Fitting a nanobody to a ketosteroid isomerase-related protein

The site on this Actinomycetes protein, a ketosteroid isomerase-related protein, poses a problem of mixed chemistry. Nonpolar side chains lie close to charged ones, so a binder must cover oily surface without stripping water from polar groups and leaving them unpaired.

Target sequence: MTTESSKTLALDFLQHHLASDQWILDNVHDDFEMSYEHDPGTFPRAGMPPLSKANLRSFGETARAIWGTGEGAVRQTPYGLVIAEGDHVAVQVFVTGTTPGGKQLNNRTAFFFEIKDGQVHRVRLHEDTAYIMKNWGDEVEDLDDNRVE

Starting nanobody: DVQLVESGGGLVQPGGSLRLSCAASGRTSSIIAMGWFRQAPGKAREFVVAILRGVSITDAVSLEGRFTISRDNAKNTVYLQINSLRPEDTAVYYCASLVKLLGLMVNFPQSMDYWGQGTLVTVSS

Backbone model:
């Protein structure tokens, strides 16, 4: 796979994996793992096992249930460099979204991709954990809807 | 803090049904989602089903519509209805709750903040 094709696939992942289970089935390697590169000593849930391909689908379903699919939906927008070496891609990404209660996420992140057999094989995510803990670390619930749709 | 107490486990025959309960107490207004997990002897804990904003979220591979979650908001209680029980459903069933929405990190096996002590379901032939 060319370096340009690897960049394209990484950017497509950012656009589609939260919105489309079919895209995941077609473009994510069966052997997929995604990990969050957080310090287990300071960030809750750090050190958890990587997400599998099946977990990635459940993650997308959950994100759509929390954030919706409309104006407030989670979006992953490249903003800085997109660099690649062979089948490895690194991308600076804004992760944005607004809950139904108006709670906003605007996190600066870095995504590291490995491509294998023309599919997304590994993703490693670095987040601004200070931002998350400051804005989301309390236990105040933003969701108050307990009805079935 | 949130405390979760499961009940309703027991010995059942194959083909039977069972309803598990999970009562939440403490800071229950902070609960975003509640769900059920199970751990069979010698196996890893696995996700069964969760409820978030009234929407059921499940692992499509495992459950063939035999597991249904429901919530009684007045009692801060969720239920797991298990139908057509099979010997492979034998496990300790755990209730768990999500109270923190930490950015985009919402994977129910890895995201749950509080766990109950579990209730044993045994399906014997």
């Amino acid at each position: 796979m060319t370096t340009e094709s690897s960049k394209t696939l990484a950017l497509d992942f950012l656009q589609h994996h939260l919105a489309s289970d079919q895209w995941i089935l077609d473009n994510v390697h069966d052997d997929f793992e995604m990990s969050y590169e957080h310090d287990p000593g300071t960030f809750p849930r750090a050190g958890m096992p990587p997400l599998s391909k099946a977990n990635l689908r459940s993650f997308g379903e959950t994100a759509r249930a929390i954030w919706g699919t409309g104006e407030g939906a989670v979006r992953q927008t490249p903003y800085g460099l997109v660099i690649a070496e062979g089948d490895h891609v690194a991308v600076q990404v804004f992760v944005t979204g607004t809950t139904p209660g108006g709670k906003q996420l605007n996190n600066r992140t870095a995504f590291f991709f490995e491509i294998k057999d023309g599919q997304v094989h590994r993703v490693r995510l670095h987040e601004d954990t200070a931002y998350i803990m400051k804005n989301w670390g309390d236990e105040v619930e933003d969701l108050d809807d307990n009805r079935v749709e | 803090d949130v405390q979760l107490v499961e009940s309703g486990g027991g010995l059942v025959q194959p083909g039977g049904s069972l309803r598990l309960s999970c009562a939440a107490s403490g800071r229950t207004s902070s609960i975003i989602a509640m769900g059920w997990f199970r751990q069979a002897p010698g196996k890893a804990r696995e996700f069964v089903v969760a409820i978030l904003r009234g929407v059921s979220i499940t692992d499509a591979v495992s459950l063939e519509g035999r597991f249904t979650i429901s919530r009684d908001n007045a009692k801060n209680t969720v239920y797991l209805q298990i139908n057509s029980l099979r010997p492979e459903d034998t496990a300790v069933y755990y209730c768990a709750s999500l109270v923190k929405l930490l950015g985009l990190m919402v994977n129910f096996p890895q995201s749950m903040d509080y766990w109950g002590q579990g209730t044993l379901v045994t399906v014997s032939s």

All structures and outcomes here are computed, with each change's effect inferred from a model of the interface and never measured. Numbering runs sequentially along each chain, without an antibody scheme. Every change is in the nanobody, and each design is built on and compared with the best so far, called the incumbent.

In CDR3, L101 rests against target I66 and W67, and Q110 against target M48 and L51. What follows from L101->K with Q110->E?

Prediction: The modelled interaction gets much weaker, with no reliable pose. Both changes put charge beside nonpolar surface, where shedding water is probably costly.

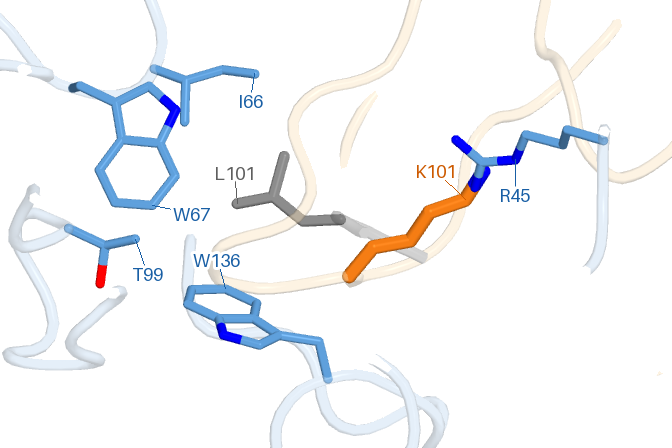
L101->K on the earlier pose near target I66, W67 and W136, with old side chains gray, new ones orange and the target blue. Dashes in these pictures mark polar contacts in a single prediction; the text counts only contacts that most of the models share.

R53 in CDR2 contacts target L143 and forms a salt bridge with target D145. How does R53->W fare alongside L101->F?

Prediction: Predicted affinity is far lower, and the binding position is uncertain. Tryptophan cannot keep the salt bridge, and either ring may be too bulky.

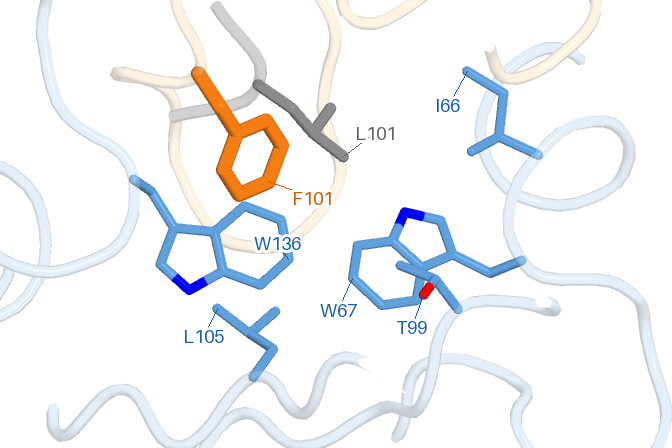
L101->F near target I66, W67 and W136.

Neither G54 in CDR2 nor V99 in CDR3 touches the target steadily. What do G54->V and V99->F do?

Prediction: They greatly weaken the modelled interaction and leave no dependable pose. Lost contacts cannot explain this, though larger residues might distort the loops.

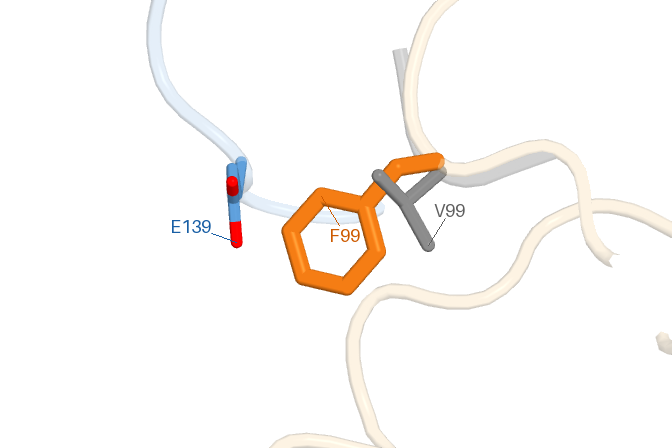
V99->F on the earlier pose near target E139.

What if those same two positions take G54->W and V99->R?

Prediction: Predicted affinity is lower, again without a trustworthy pose. Glycine's flexibility or valine's compactness may matter, but the pair cannot tell us which.

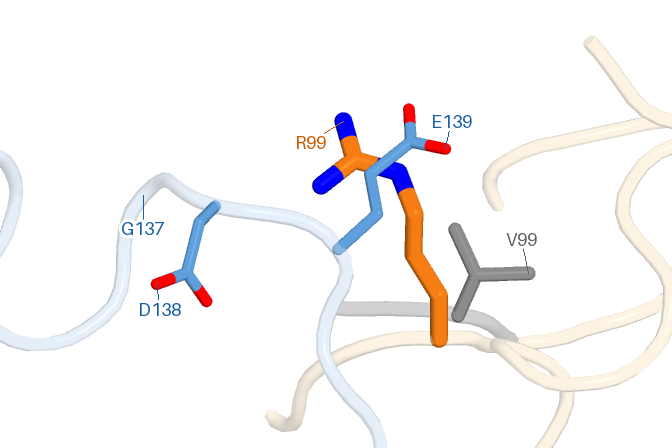
V99->R on the earlier pose near target G137, D138 and E139.

The backbone of K100 hydrogen-bonds to target R45, while G103 grazes target W67, I132 and W136. What comes of K100->R with G103->P in CDR3?

Prediction: The modelled interaction gets stronger, making this the incumbent. R100 lies against target D138, and P103 brushes target R45. The pose shifts: binder V99 gains a backbone hydrogen bond with target V140, and binder I32 and V55 reach target V140 and A65. Binder V106 and F108 leave target T62. Arginine plausibly suits the acidic loop, and proline may stiffen CDR3, but neither is tested alone.

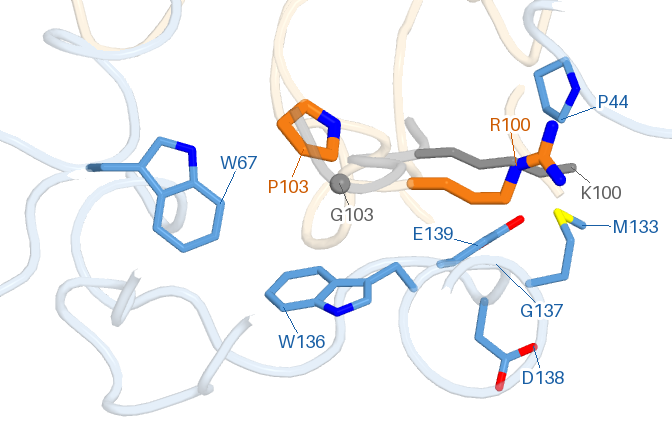
K100->R and G103->P near target W67, W136, D138 and E139.

I57 in CDR2 sits against target S58 and E61, and N107 in CDR3 skims target N55 and S58. How do I57->V and N107->T compare?

Prediction: Predicted affinity falls sharply, and the model finds no convincing placement. Valine may be too short, or branched threonine may disturb CDR3.

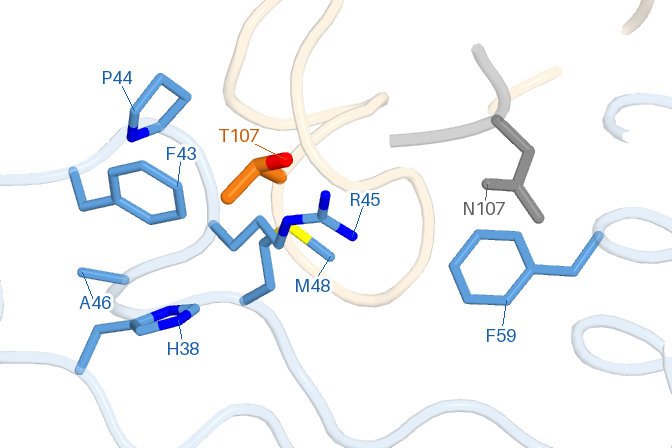
N107->T on the earlier pose near target F43, R45 and M48.

R53 now hydrogen-bonds to the backbone of target A65, and D59, also in CDR2, to target N55 and S58. What is the effect of R53->I with D59->N?

Prediction: A far weaker modelled interaction results, with no settled pose. Isoleucine's side chain cannot donate a hydrogen bond, and neutral asparagine may accept them less well than aspartate.

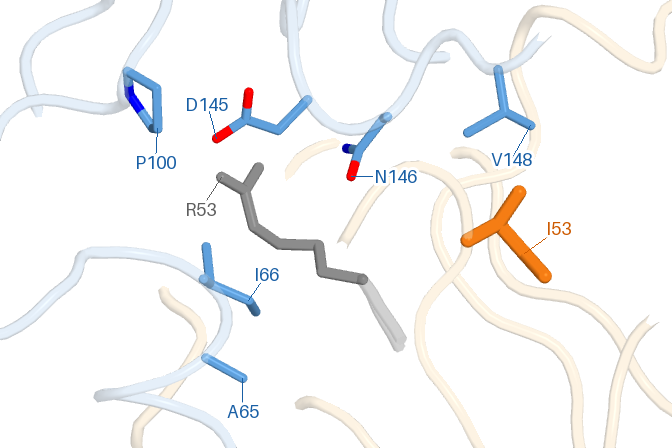
R53->I on the earlier pose near target A65, I66 and D145.

S30 in CDR1 lightly touches target E139 and V140, and L104 in CDR3 leans on target F59 and T62. What about S30->D with L104->T?

Prediction: Predicted affinity is much lower, and the pose is unresolved. Aspartate may repel target E139, while threonine offers less nonpolar surface than leucine.

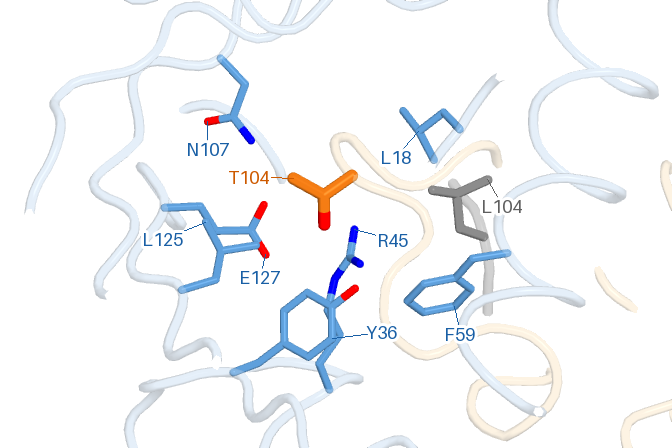
L104->T on the earlier pose near target Y36, R45 and F59.

With S30 at the acidic loop and R53 bonded to target A65, where do S30->Y and R53->Y lead?

Prediction: The modelled interaction weakens greatly, and no pose is credible. The rings may crowd the interface, and tyrosine lacks arginine's charge and flexibility.

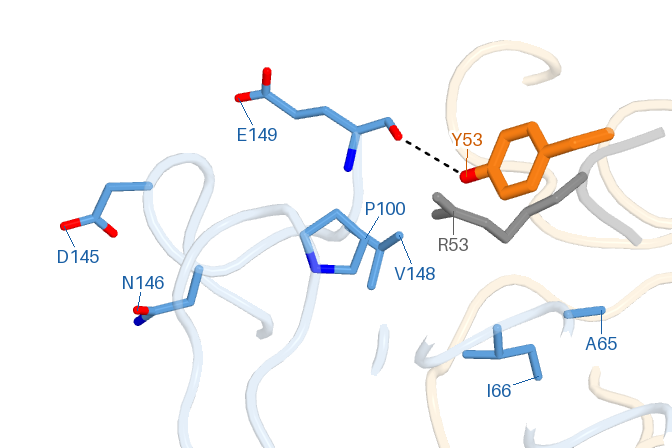
R53->Y near target A65, I66 and D145.

Besides R53's bond to target A65, CDR2 has one from the backbone of T58 to target S58. How does R53->W do with T58->K?

Prediction: Predicted affinity drops a long way, with the placement in doubt. Lysine retains the backbone groups, so suspicion falls on losing arginine, though an altered loop shape is also possible.

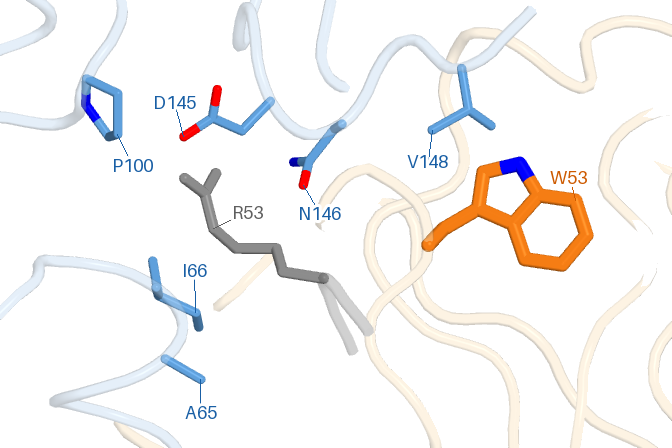
R53->W on the earlier pose near target A65, I66 and D145.

I31 in CDR1 has no steady partner, while I57 contacts target S58 and E61. What happens with I31->L and I57->V?

Prediction: The modelled interaction is much weaker and lacks a reliable pose. Both designs containing I57->V fare this way, suggesting that isoleucine's extra carbon matters without proving it.

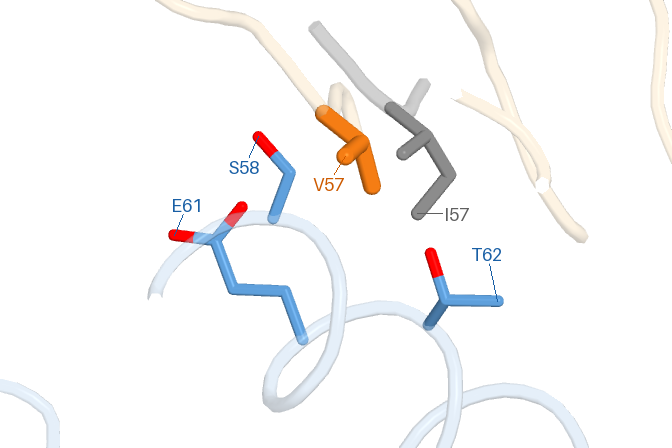
I57->V near target S58, E61 and T62.

R100 lies against target D138, and L101 against target I66, W67 and W136. How does R100->K combine with L101->F?

Prediction: Predicted affinity is lower. Both new residues keep the same partners, and binder R53 and R71 gain contacts with target P100 and V148, so the contacts do not explain the decline.

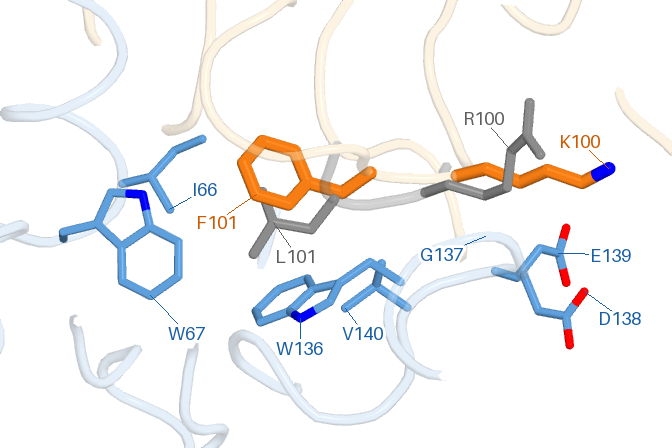
R100->K and L101->F near target I66, W67, W136 and D138.

In CDR3, L102 touches target W136, and F108 covers target M48, P49, L51 and N55. What do L102->G and F108->Y bring?

Prediction: The modelled interaction gets far weaker, with no clear pose. Glycine removes a packing side chain, and tyrosine's hydroxyl may fit poorly on a largely nonpolar patch.

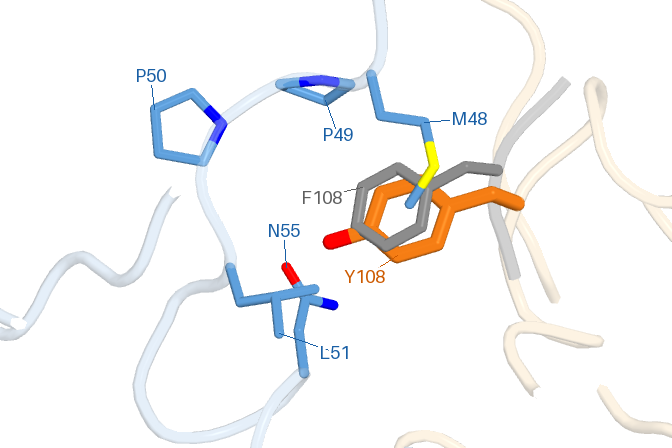
F108->Y near target M48, P49, L51 and N55.

I32 in CDR1 rests on target V140, and I57 on target S58 and E61. What is the result of I32->T with I57->S?

Prediction: Predicted affinity is far lower, and the model cannot place the nanobody with confidence. Both smaller, polar residues probably give up useful nonpolar contact.

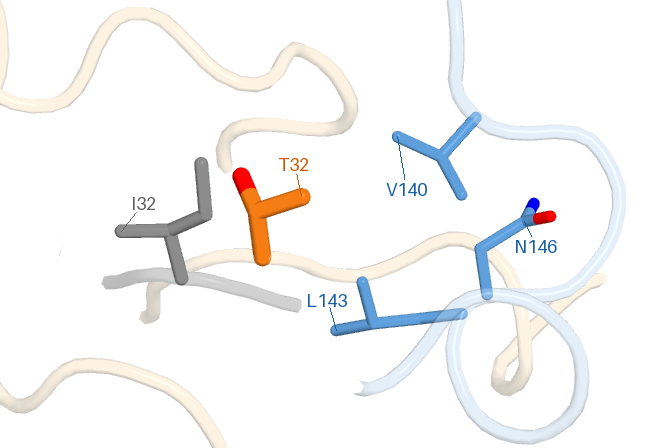
I32->T near target V140, L143 and N146.

S29 in CDR1 grazes target R147, and S111 in CDR3 has no steady contact. What follows from S29->N with S111->K?

Prediction: The modelled interaction gets weaker. Neither new residue finds a steady partner, and the pose shifts. Despite gains elsewhere, binder R27 loses its salt bridge to target E139, and binder V99 and I32 lose packing on target E139 and V140. A looser hold on the acidic loop may be the cause.

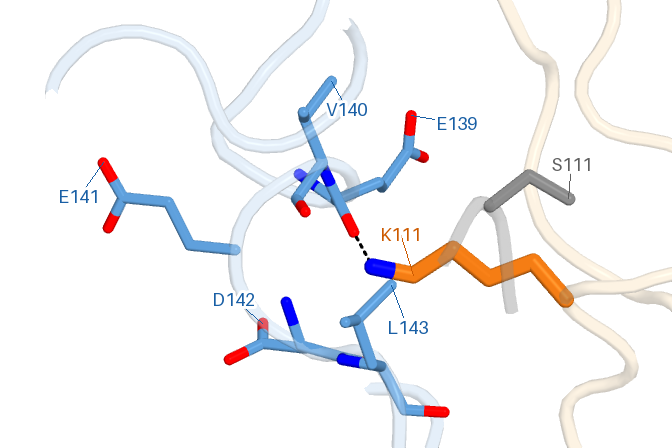
S111->K near target E139, V140, E141 and D142.

V99 contacts target E139 and pairs backbones with target V140, while L102 touches target W136. How do V99->T and L102->Y fare?

Prediction: Predicted affinity is higher, and this design becomes the incumbent. T99 keeps valine's contacts and adds a hydrogen bond to target E139. Y102 settles against target F43, E127 and I132 and hydrogen-bonds to E127. Each hydroxyl finds a carboxylate, which likely repays its burial. Threonine also preserves valine's size, unlike the phenylalanine and arginine tried earlier.

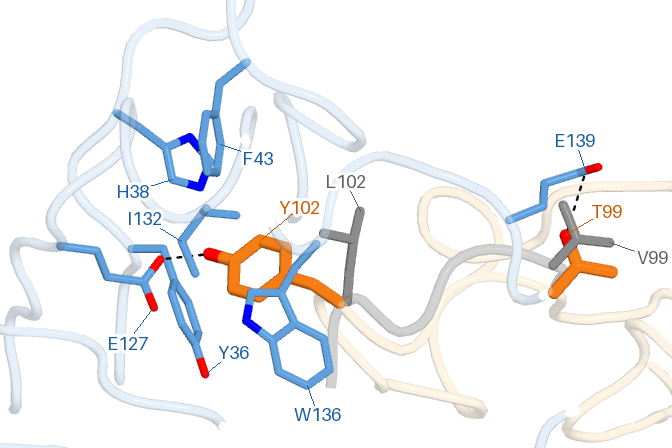
V99->T and L102->Y near target F43, E127, I132 and E139.

R53 bonds to target A65 and now packs against target I66, while Q110 contacts target M48. What about R53->N with Q110->Y?

Prediction: The modelled interaction becomes much weaker. N53 keeps the hydrogen bond but loses the packing, and Y110 only brushes target M48 and N55. The pose shifts, breaking binder T99's hydrogen bond to target E139. Arginine's length or charge may therefore matter beyond its bond to target A65.

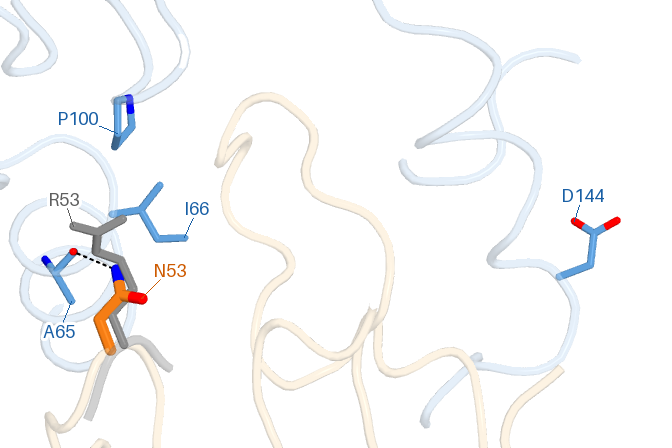
R53->N near target A65, I66 and D144.

L52 in CDR2 sits on target A65 and I66, and M105 in CDR3 among target Y36, M48, L51 and F59. What comes of L52->I with M105->Q?

Prediction: Predicted affinity rises, giving a new incumbent. I52 keeps leucine's partners and adds target T62. Q105 still packs against target M48, L51 and F59, and hydrogen-bonds to target Y36. Glutamine probably fits because it has roughly methionine's length and a partner for its polar tip, though either change could account for the gain.

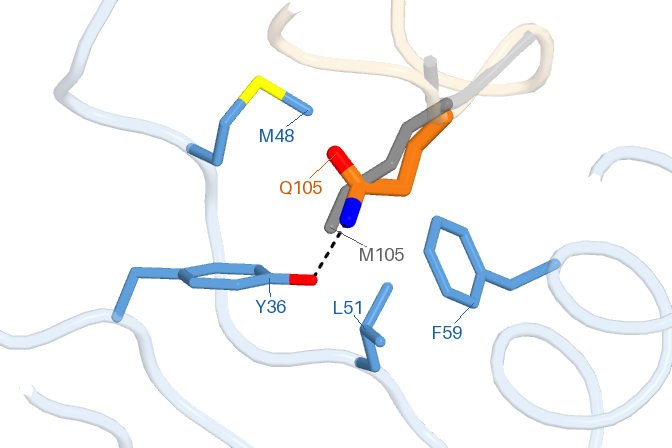
M105->Q near target Y36, M48, L51 and F59.

This last incumbent is the best design overall. It carries L52->I, V99->T, K100->R, L102->Y, G103->P and M105->Q, and its confidently modelled interaction is far stronger than the starting nanobody's.

Final nanobody: DVQLVESGGGLVQPGGSLRLSCAASGRTSSIIAMGWFRQAPGKAREFVVAIIRGVSITDAVSLEGRFTISRDNAKNTVYLQINSLRPEDTAVYYCASLTRLYPLQVNFPQSMDYWGQGTLVTVSS

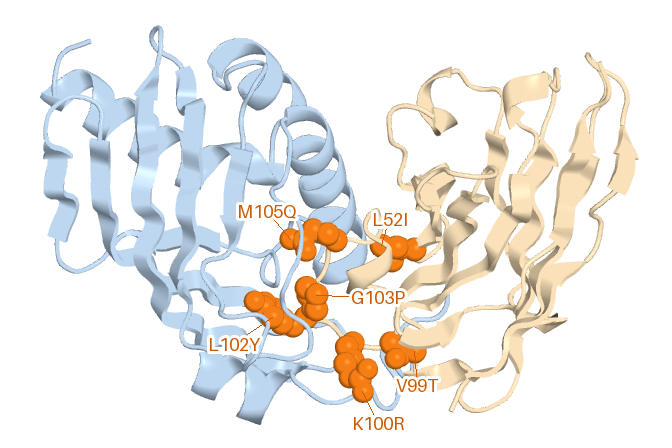
The final complex, with the target pale blue, the nanobody pale orange and changed side chains as orange spheres.

The predictions favor a binder that covers the target's nonpolar patches, chiefly with CDR3. Aliphatic residues at binder positions 32, 52, 101 and 104 surround target I66, binder I57 rests on target E61, and binder F108 covers target M48 and L51. Within that packing, the favored polar groups have specific partners: binder Y102 with target H38 and E127, Q105 with target Y36, and compact T99 with target E139. Arginines at binder positions 27, 53 and 100 meet the acidic stretch from target D138 to D144, and proline at binder position 103 lies against target R45.

The predictions disfavor charge against the nonpolar patches, bulk at binder positions 54 and 99, smaller residues at 32, 57, 102 and 104, and every replacement tried for binder R53. Because all changes come in pairs, each single-position preference remains an inference.